Redesigning a minibinder against a RidA family protein

The binder covers a patch of helices and adjoining loops on a RidA family protein from Pseudomonadota. This surface mixes charged side chains, many of them acidic, with aromatic rings, small nonpolar residues and exposed backbone. Nothing here has been assayed: every structure and every effect on binding is a model's prediction.

Target sequence: MSTRRSFHLRPEAEKAFGYAQAVRQGDQLHIAGSLSVDEAFQPLYPGQMAAQLREVYATLGRTLEAFDAGFANVVSERIYVTDMDAFLAANSVRLEIYPASGLPATTAVEVRRLAFVECMVEVELVALL

Starting minibinder, 76 residues: MRLGRVTKAYRDPNNPDLLVVPIFERKDENGEVVHPKGYYQLVRVPFDPEKVGKRLRVTYVSASGRRYRAEAEVEQ

Backbone model:
């Protein structure tokens, strides 16, 4: 019988907004969209897409690590940005993080706004454990 | 890349007294790789201008409390 396990990176804020940072069901790990924020859930690096990408992927990395997983386990990736040109110019940040033999199925779209106006990128993942 | 690699560390754009070190491989204190596949973390250490263009060894503690190390080349 598969088990369901929730993981909270910032438990108070996540419970107040009604989500978990990640949920594992069976072999699938579903990771909520992560933004460039500090431990107190405040935006980091306004206007700086590459720095925001690094913070987002560091958060995703900590989430994966909580399940003894890494970016090689990622099978699906959705990227939401407010400035597509800035994102494409900074895409090398992502390319350095994923193993070349383990690239995920990725979609990137431009959106009008994210939950914080200072945030330019949000990334959600599905990993297979 | 399965081999240990020297990452490029850069000054924190919001705090020039800090150096940001991206970590792509988790190594224990003996230098052995002990990561899940595709590791990534950022650590921050004091910036030392005498180290610009040189290699720096960083020791850090993960969320689980275990000690790890990394090597970086300090960018200018």
């Amino acid at each position: 019988m598969s088990t369901r396990r929730s993981f909270h990176l910032r438990p108070e804020a996540e419970k107040a907004f009604g989500y978990a940072q990640a949920v594992r069901q069976g072999d699938q790990l579903h990771i909520a969209g992560s933004l460039s924020v500090d431990e107190a859930f405040q935006p980091l690096y306004p206007g700086q897409m590459a720095a925001q990408l690094r913070e987002v992927y560091a958060t995703l990395g900590r989430t994966l690590e909580a399940f003894d997983a890494g970016f090689a386990n990622v099978v699906s990736e959705r990227i939401y940005v407010t400035d597509m040109d800035a994102f494409l110019a900074a895409n090398s940040v992502r390319l350095e993080i994923y193993p070349a033999s383990g690239l995920p199925a990725t979609t990137a779209v431009e959106v009008r706004r994210l939950a914080f106006v200072e945030c330019m990128v949000e990334v959600e993942l599905v990993a297979l454990l | 890349m399965r081999l240990g690699r020297v990452t490029k560390a850069y000054r924190d754009p919001n705090n020039p007294d800090l150096l940001v070190v991206p970590i792509f491989e988790r190594k224990d204190e003996n230098g052995e790789v002990v990561h899940p596949k595709g590791y990534y973390q950022l650590v921050r250490v004091p910036f030392d201008p005498e180290k610009v263009g040189k290699r720096l060894r960083v020791t850090y503690v993960s969320a689980s409390g275990r000690r790890y190390r990394a090597e970086a080349e300090v960018e200018q």

At the start, binder D12, P13, N14 and R44 gather around the target's loop residue Y45. Binder Y40 and L42 lie against the helix bearing target A58, while binder K37 and G38 hydrogen-bond to the target backbone around F71. Each trial makes a few swaps in the template, the best design so far.

Trial 1 combines D12K, Y40N and L42F, and what they produce is much weaker predicted binding. In the template, D12 hydrogen-bonds to target Y45, Y40 rests against target Y57, A58, F71 and I97, and L42 meets target R54 and A58. The variant cannot be placed reliably. A small polar asparagine probably covers the nonpolar patch poorly, but any of the swaps could be responsible.

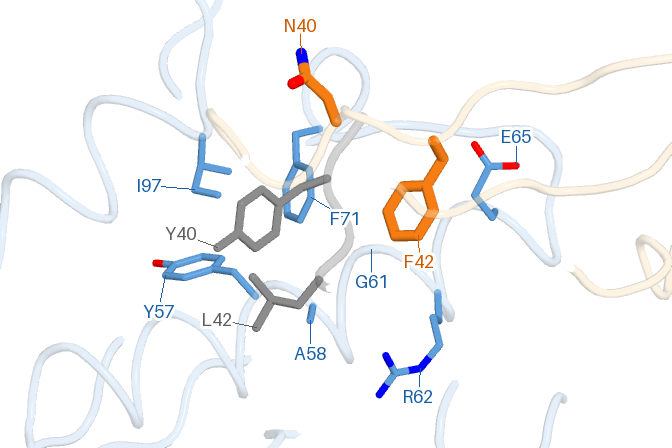
Y40N and L42F near target Y57, A58, F71 and I97, with old side chains gray, new ones orange and target residues blue. These views use one predicted model apiece and draw its polar contacts as dashes; the description keeps to bonds found in a majority of the models.

With N14F and R44I installed in trial 2, the binder is expected to prove far inferior. Loop residue N14 touches target Y45 and hydrogen-bonds to target Q48, while strand residue R44 bonds to that tyrosine and forms a salt bridge with target E55. No dependable pose emerges, plausibly because neither nonpolar replacement can make those polar links.

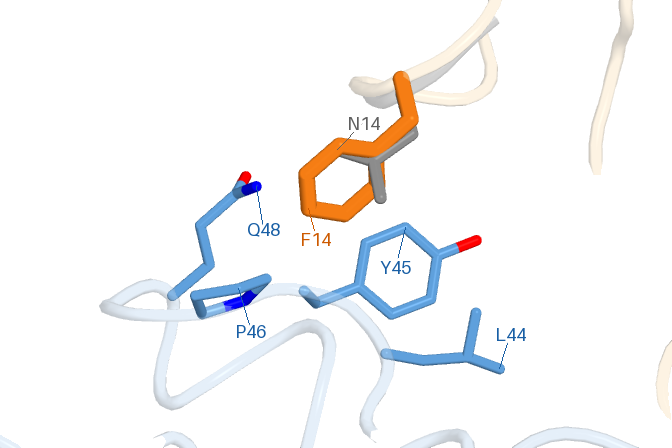
N14F, overlaid on the template's pose, near target Y45 and Q48.

In trial 3, R5Q, D12S and Y40V yield a binder modelled to grip far less firmly than the template. R5 only grazes target E96, whereas D12 holds target Y45 and Y40 spans the nonpolar patch. The new arrangement is uncertain, but valine's short reach suggests that being hydrophobic may not be enough at position 40.

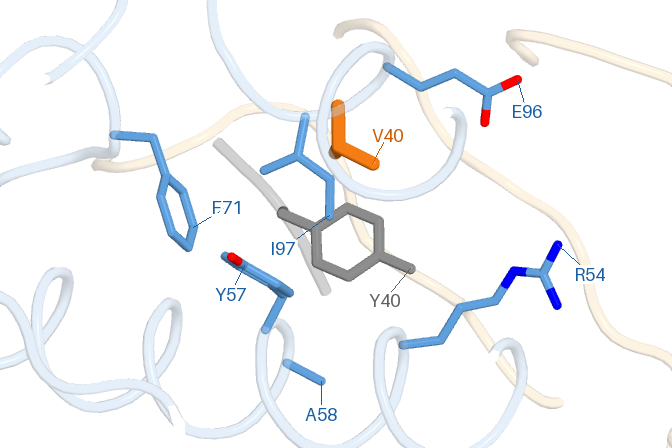
Y40V, overlaid on the template's pose, near target Y57, A58, F71 and I97.

In trial 4, G38N and Q41F are predicted to strengthen binding. In its loop, N38 keeps glycine's backbone hydrogen bond to target F71 and adds packing against target F71, A72 and P99. On the adjoining strand, Q41 hardly reaches target E65, but F41 lies against target R62 and E65, whose side chains offer a ring some hydrocarbon surface despite their charges. Nearby, K37 gains a salt bridge and a hydrogen bond to target D68, while P36 slips off target D68 and A69. Fuller packing probably explains the gain, and both swaps enter the template.

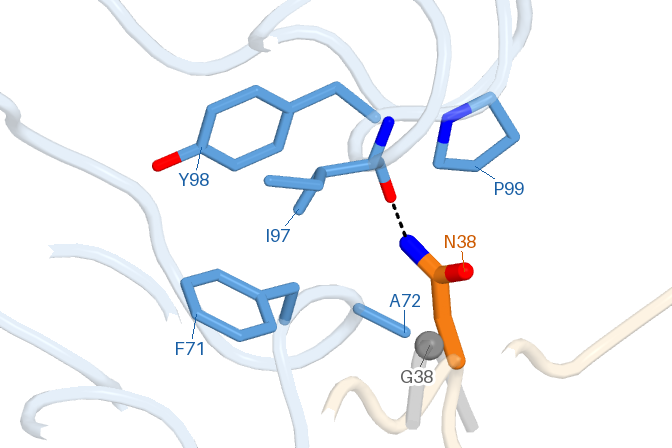
G38N beside target F71, A72 and P99.

Trial 5 brings R66E and Y68E, which according to the structural model sharply decrease binding. These binder strand positions face acidic residues: R66 forms salt bridges with target E65 and D68, and Y68 hydrogen-bonds to target E65. The variant has no convincing placement, as might be expected when glutamates face negative charge.

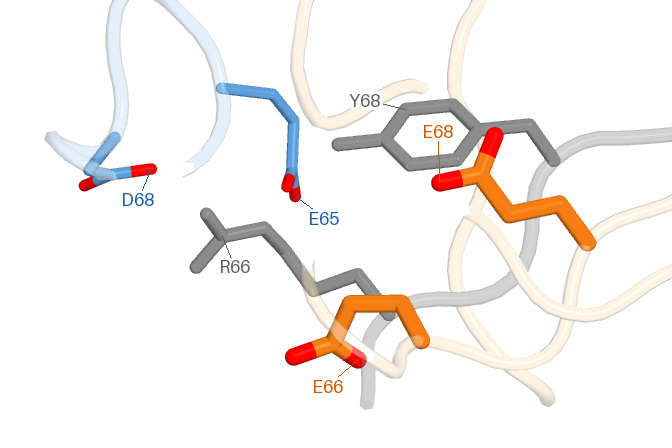
R66E and Y68E, overlaid on the template's pose, near target E65 and D68.

What N14Q and V45I produce in trial 6 is tighter predicted binding. N14 hydrogen-bonds to target Q48, whereas Q14, one methylene longer, bonds to the backbone of target Y45 and still leans on that residue. Binder position 45 makes no lasting target contact before or after. The new bond is the likelier explanation, though the swaps are not tested apart, and both are carried forward.

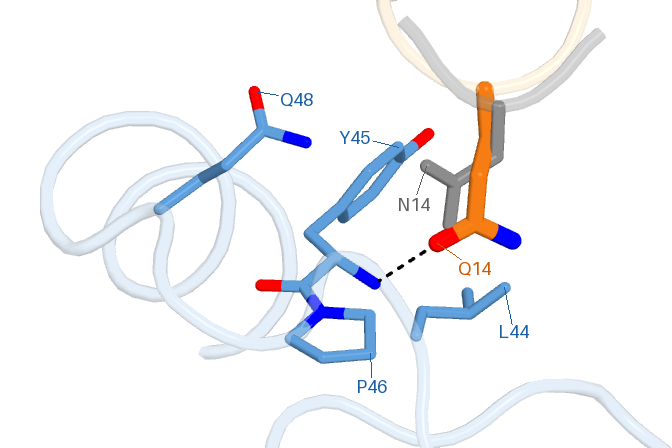
N14Q beside target Y45 and Q48.

With H35S, K51L and L56I installed, the trial 7 binder is computed to be far inferior. None of the original residues, in two loops and a strand, touches the target consistently, yet the variant finds no reliable pose. The contacts do not explain this result.

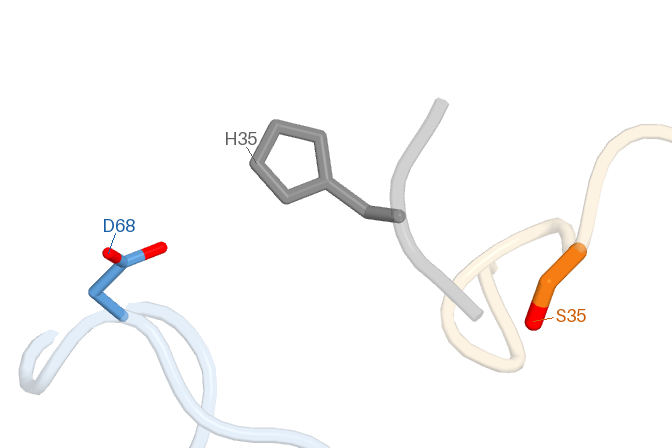
H35S, overlaid on the template's pose, near target D68.

Trial 8's P36D and S64R yield a binder predicted to hold the target much less firmly. In the template's loops, P36 brushes target A72 and S64 hydrogen-bonds to target E65. The new contacts cannot be trusted. Aspartate may loosen a loop that proline stiffens and bring negative charge near target D68, though this trial alone cannot separate that from the loss of serine.

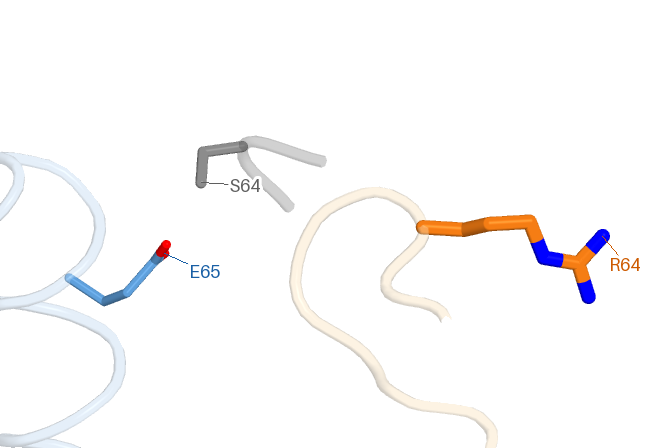
S64R, overlaid on the template's pose, near target E65.

In trial 9, D12S and K37E are predicted to weaken binding greatly. K37 pairs with target D68, rests on target A69 and makes backbone hydrogen bonds with target F71 and A72. E37 merely skims target G70, perhaps repelled by the aspartate. Even backbone bonds can thus be lost when side chains change. Meanwhile S12 scarcely reaches target Y45, and Q14 loses its bond there. A new contact between L42 and target E55 evidently does not compensate.

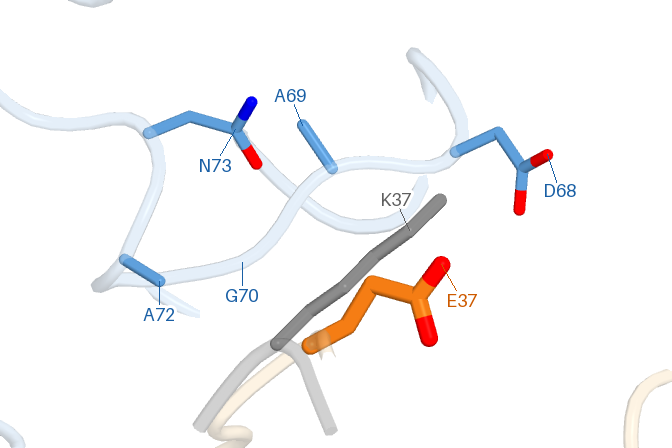
K37E beside target D68, A69, G70 and A72.

Trial 10 makes L42I and R66F, and the model has them decreasing binding by a wide margin. L42 sits against target R54 and A58, and R66 pairs with target E65 and D68. With no trustworthy pose for the variant, the reasons are conjecture: phenylalanine cannot form salt bridges, and isoleucine's branch near the backbone may fit the helix less well.

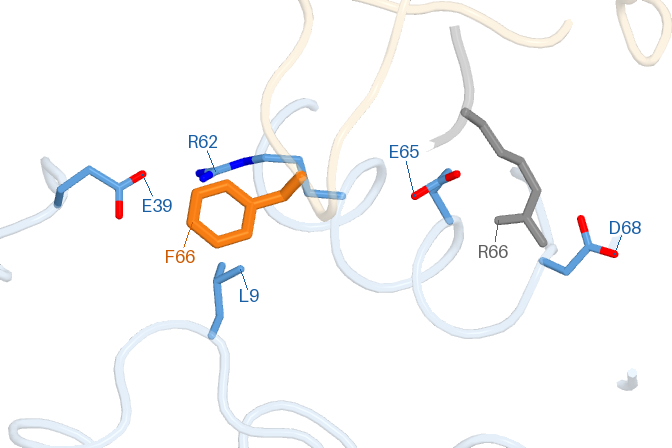
R66F, overlaid on the template's pose, near target R62, E65 and D68.

What D12Y, Y40H and F41Y produce in trial 11 is far weaker computed binding. The template uses D12 at target Y45, Y40 across the nonpolar patch, and F41 against target R62 and E65. The variant's placement is unresolved. Two swaps look conservative, but histidine is smaller and more polar than tyrosine, and Y41 has a hydroxyl to accommodate. The bulky Y12 could also crowd its site.

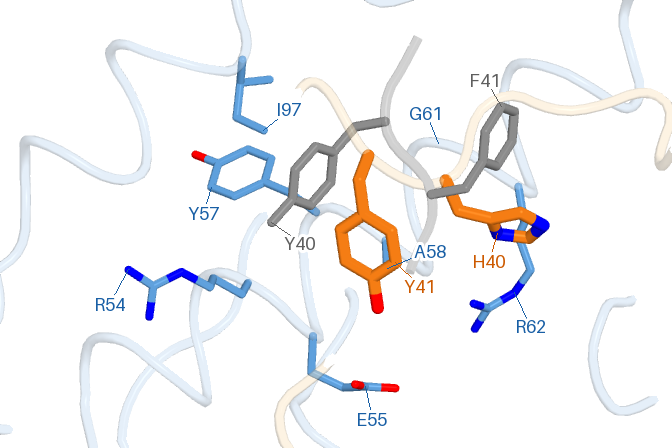
Y40H and F41Y near target R54, Y57, A58, R62 and I97.

With Y39M and Y68M installed in trial 12, the binder is expected to be much poorer. Y39 has only glancing contact with target A69 and F71, while Y68 both lies against target E65 and hydrogen-bonds to it. No clear pose results. Methionine lacks tyrosine's hydroxyl, so position 68 is the more natural suspect.

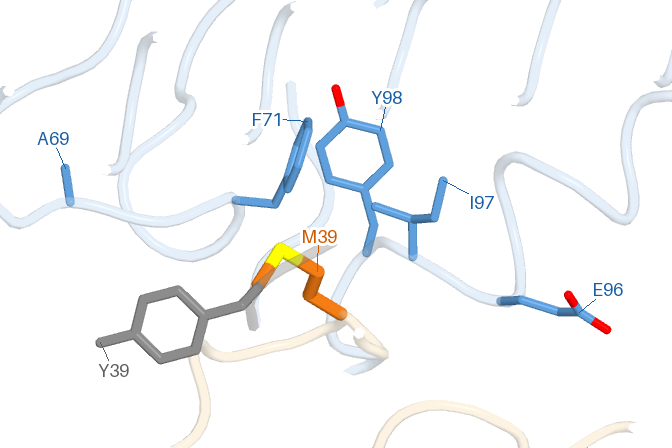
Y39M, overlaid on the template's pose, near target A69, F71 and I97.

In trial 13, R5P and P13R yield a binder modelled to grip less firmly than the template. Proline gives up R5's hydrogen bond to the backbone of target E96. Where P13 nestles against target Y45, R13 only brushes target Y45 and Q48, and neighbouring D12 loses its packing on the tyrosine too. A compact, rigid proline probably suits that aromatic ring better than a flexible arginine.

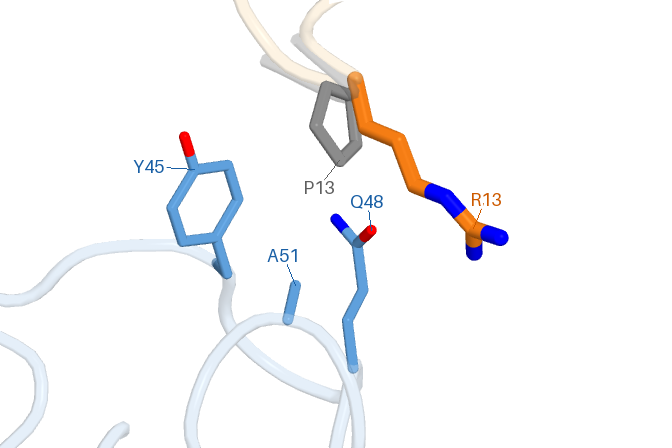
P13R beside target Y45, Q48 and A51.

In trial 14, K27V, E32R and S64R are predicted to strengthen binding. Binder positions 27 and 32 have no persistent target contact in either form. R64 trades serine's hydrogen bond to target E65 for packing along target E65 and A66 and a bond to the latter's backbone. Its positive charge may also suit this acidic area. S64R also appears in trial 8, so suspicion there shifts toward P36D, although the companion swaps here may contribute indirectly. All three join the template.

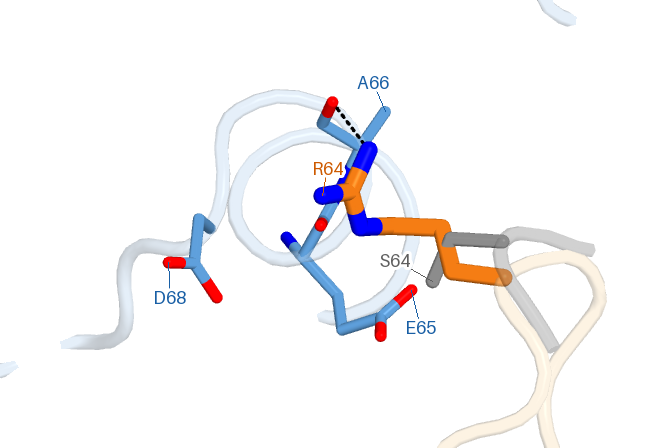
S64R beside target E65, A66 and D68.

Trial 15 introduces K51L and V61T, which according to the model greatly decrease binding. Neither position engages the target steadily, before or after. Elsewhere, R5 loses its bond to target E96 and K37 lets go of the backbone of target D68 and of target A69, although R26 gains a salt bridge with target E65. The effect seems indirect. K51L is shared with trial 7, which makes it suspect without isolating it.

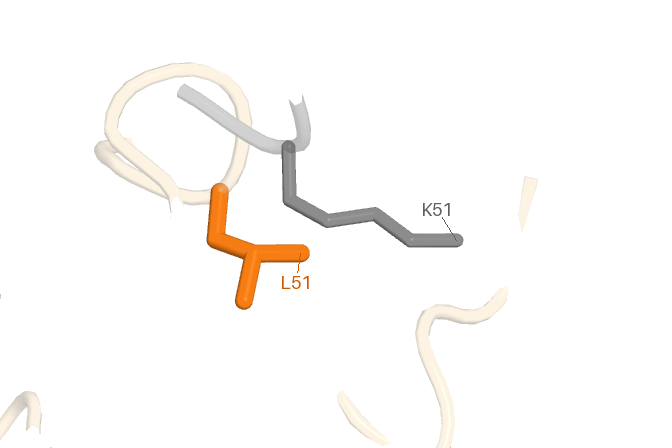
K51L, with the template overlaid on the variant's pose and no target residue near enough to draw.

What D12N, K37I and Y68H produce in trial 16 is much weaker predicted binding. N12 keeps only a trace of aspartate's contact with target Y45, I37 loses lysine's hydrogen bonds and just grazes target G70, and H68 no longer holds target E65. The binder shifts, with N38 losing its packing on target F71 and P99, and R5 its bond to target E96. Weakening several attachment points at once probably lets it slide.

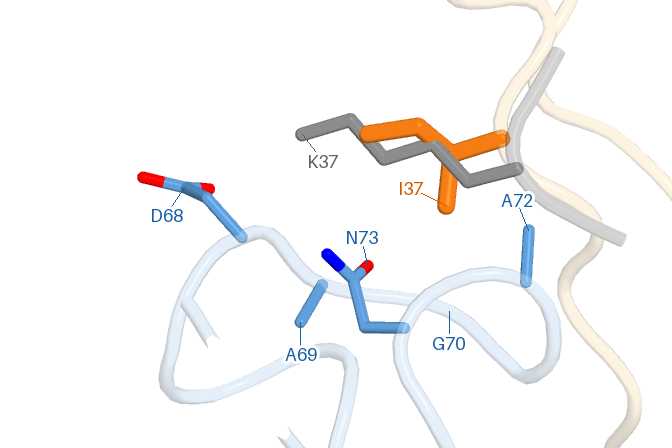
K37I beside target D68, A69, G70 and A72.

The best design overall is the template from trial 14, carrying N14Q, K27V, E32R, G38N, Q41F, V45I and S64R. It is predicted to bind far better than the starting design, and its interface is modelled with confidence.

Final sequence: MRLGRVTKAYRDPQNPDLLVVPIFERVDENGRVVHPKNYYFLVRIPFDPEKVGKRLRVTYVSARGRRYRAEAEVEQ

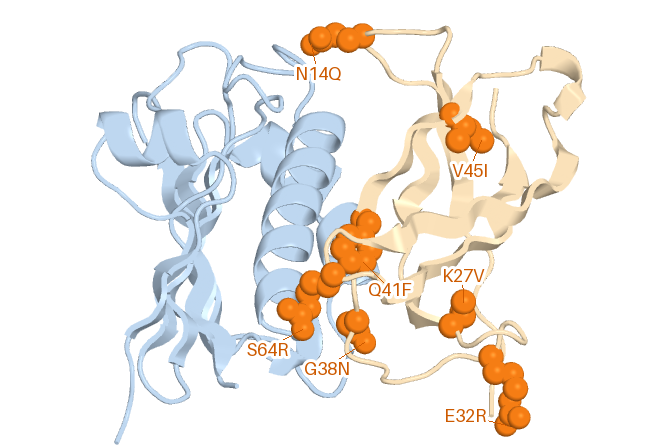
The final complex, with the target pale blue, the binder pale orange and side chains that differ from the start as orange spheres.

Because the swaps come in groups, preferences at single positions remain inferences. Around target Y45, the predictions favor close packing and hydrogen bonding from binder D12, P13 and Q14, with R44 also pairing with target E55. Across the target's helical face they favor aromatic and nonpolar side chains, namely binder Y40, F41 and L42. Along target D68 to A72, they favor a lysine at binder position 37 and an asparagine at 38, both bonded backbone to backbone with the target. Near target E65, they favor hydrogen-bond donors and positive charge, as in binder S62, R64 and Y68.

The predictions argue against acidic side chains facing target E65 and D68, smaller residues in place of binder Y40, and replacing binder D12, K37 or R66, even though R66 is not among the final design's steady contacts. They also counsel care away from the interface, where swaps can lower predicted binding without touching the target.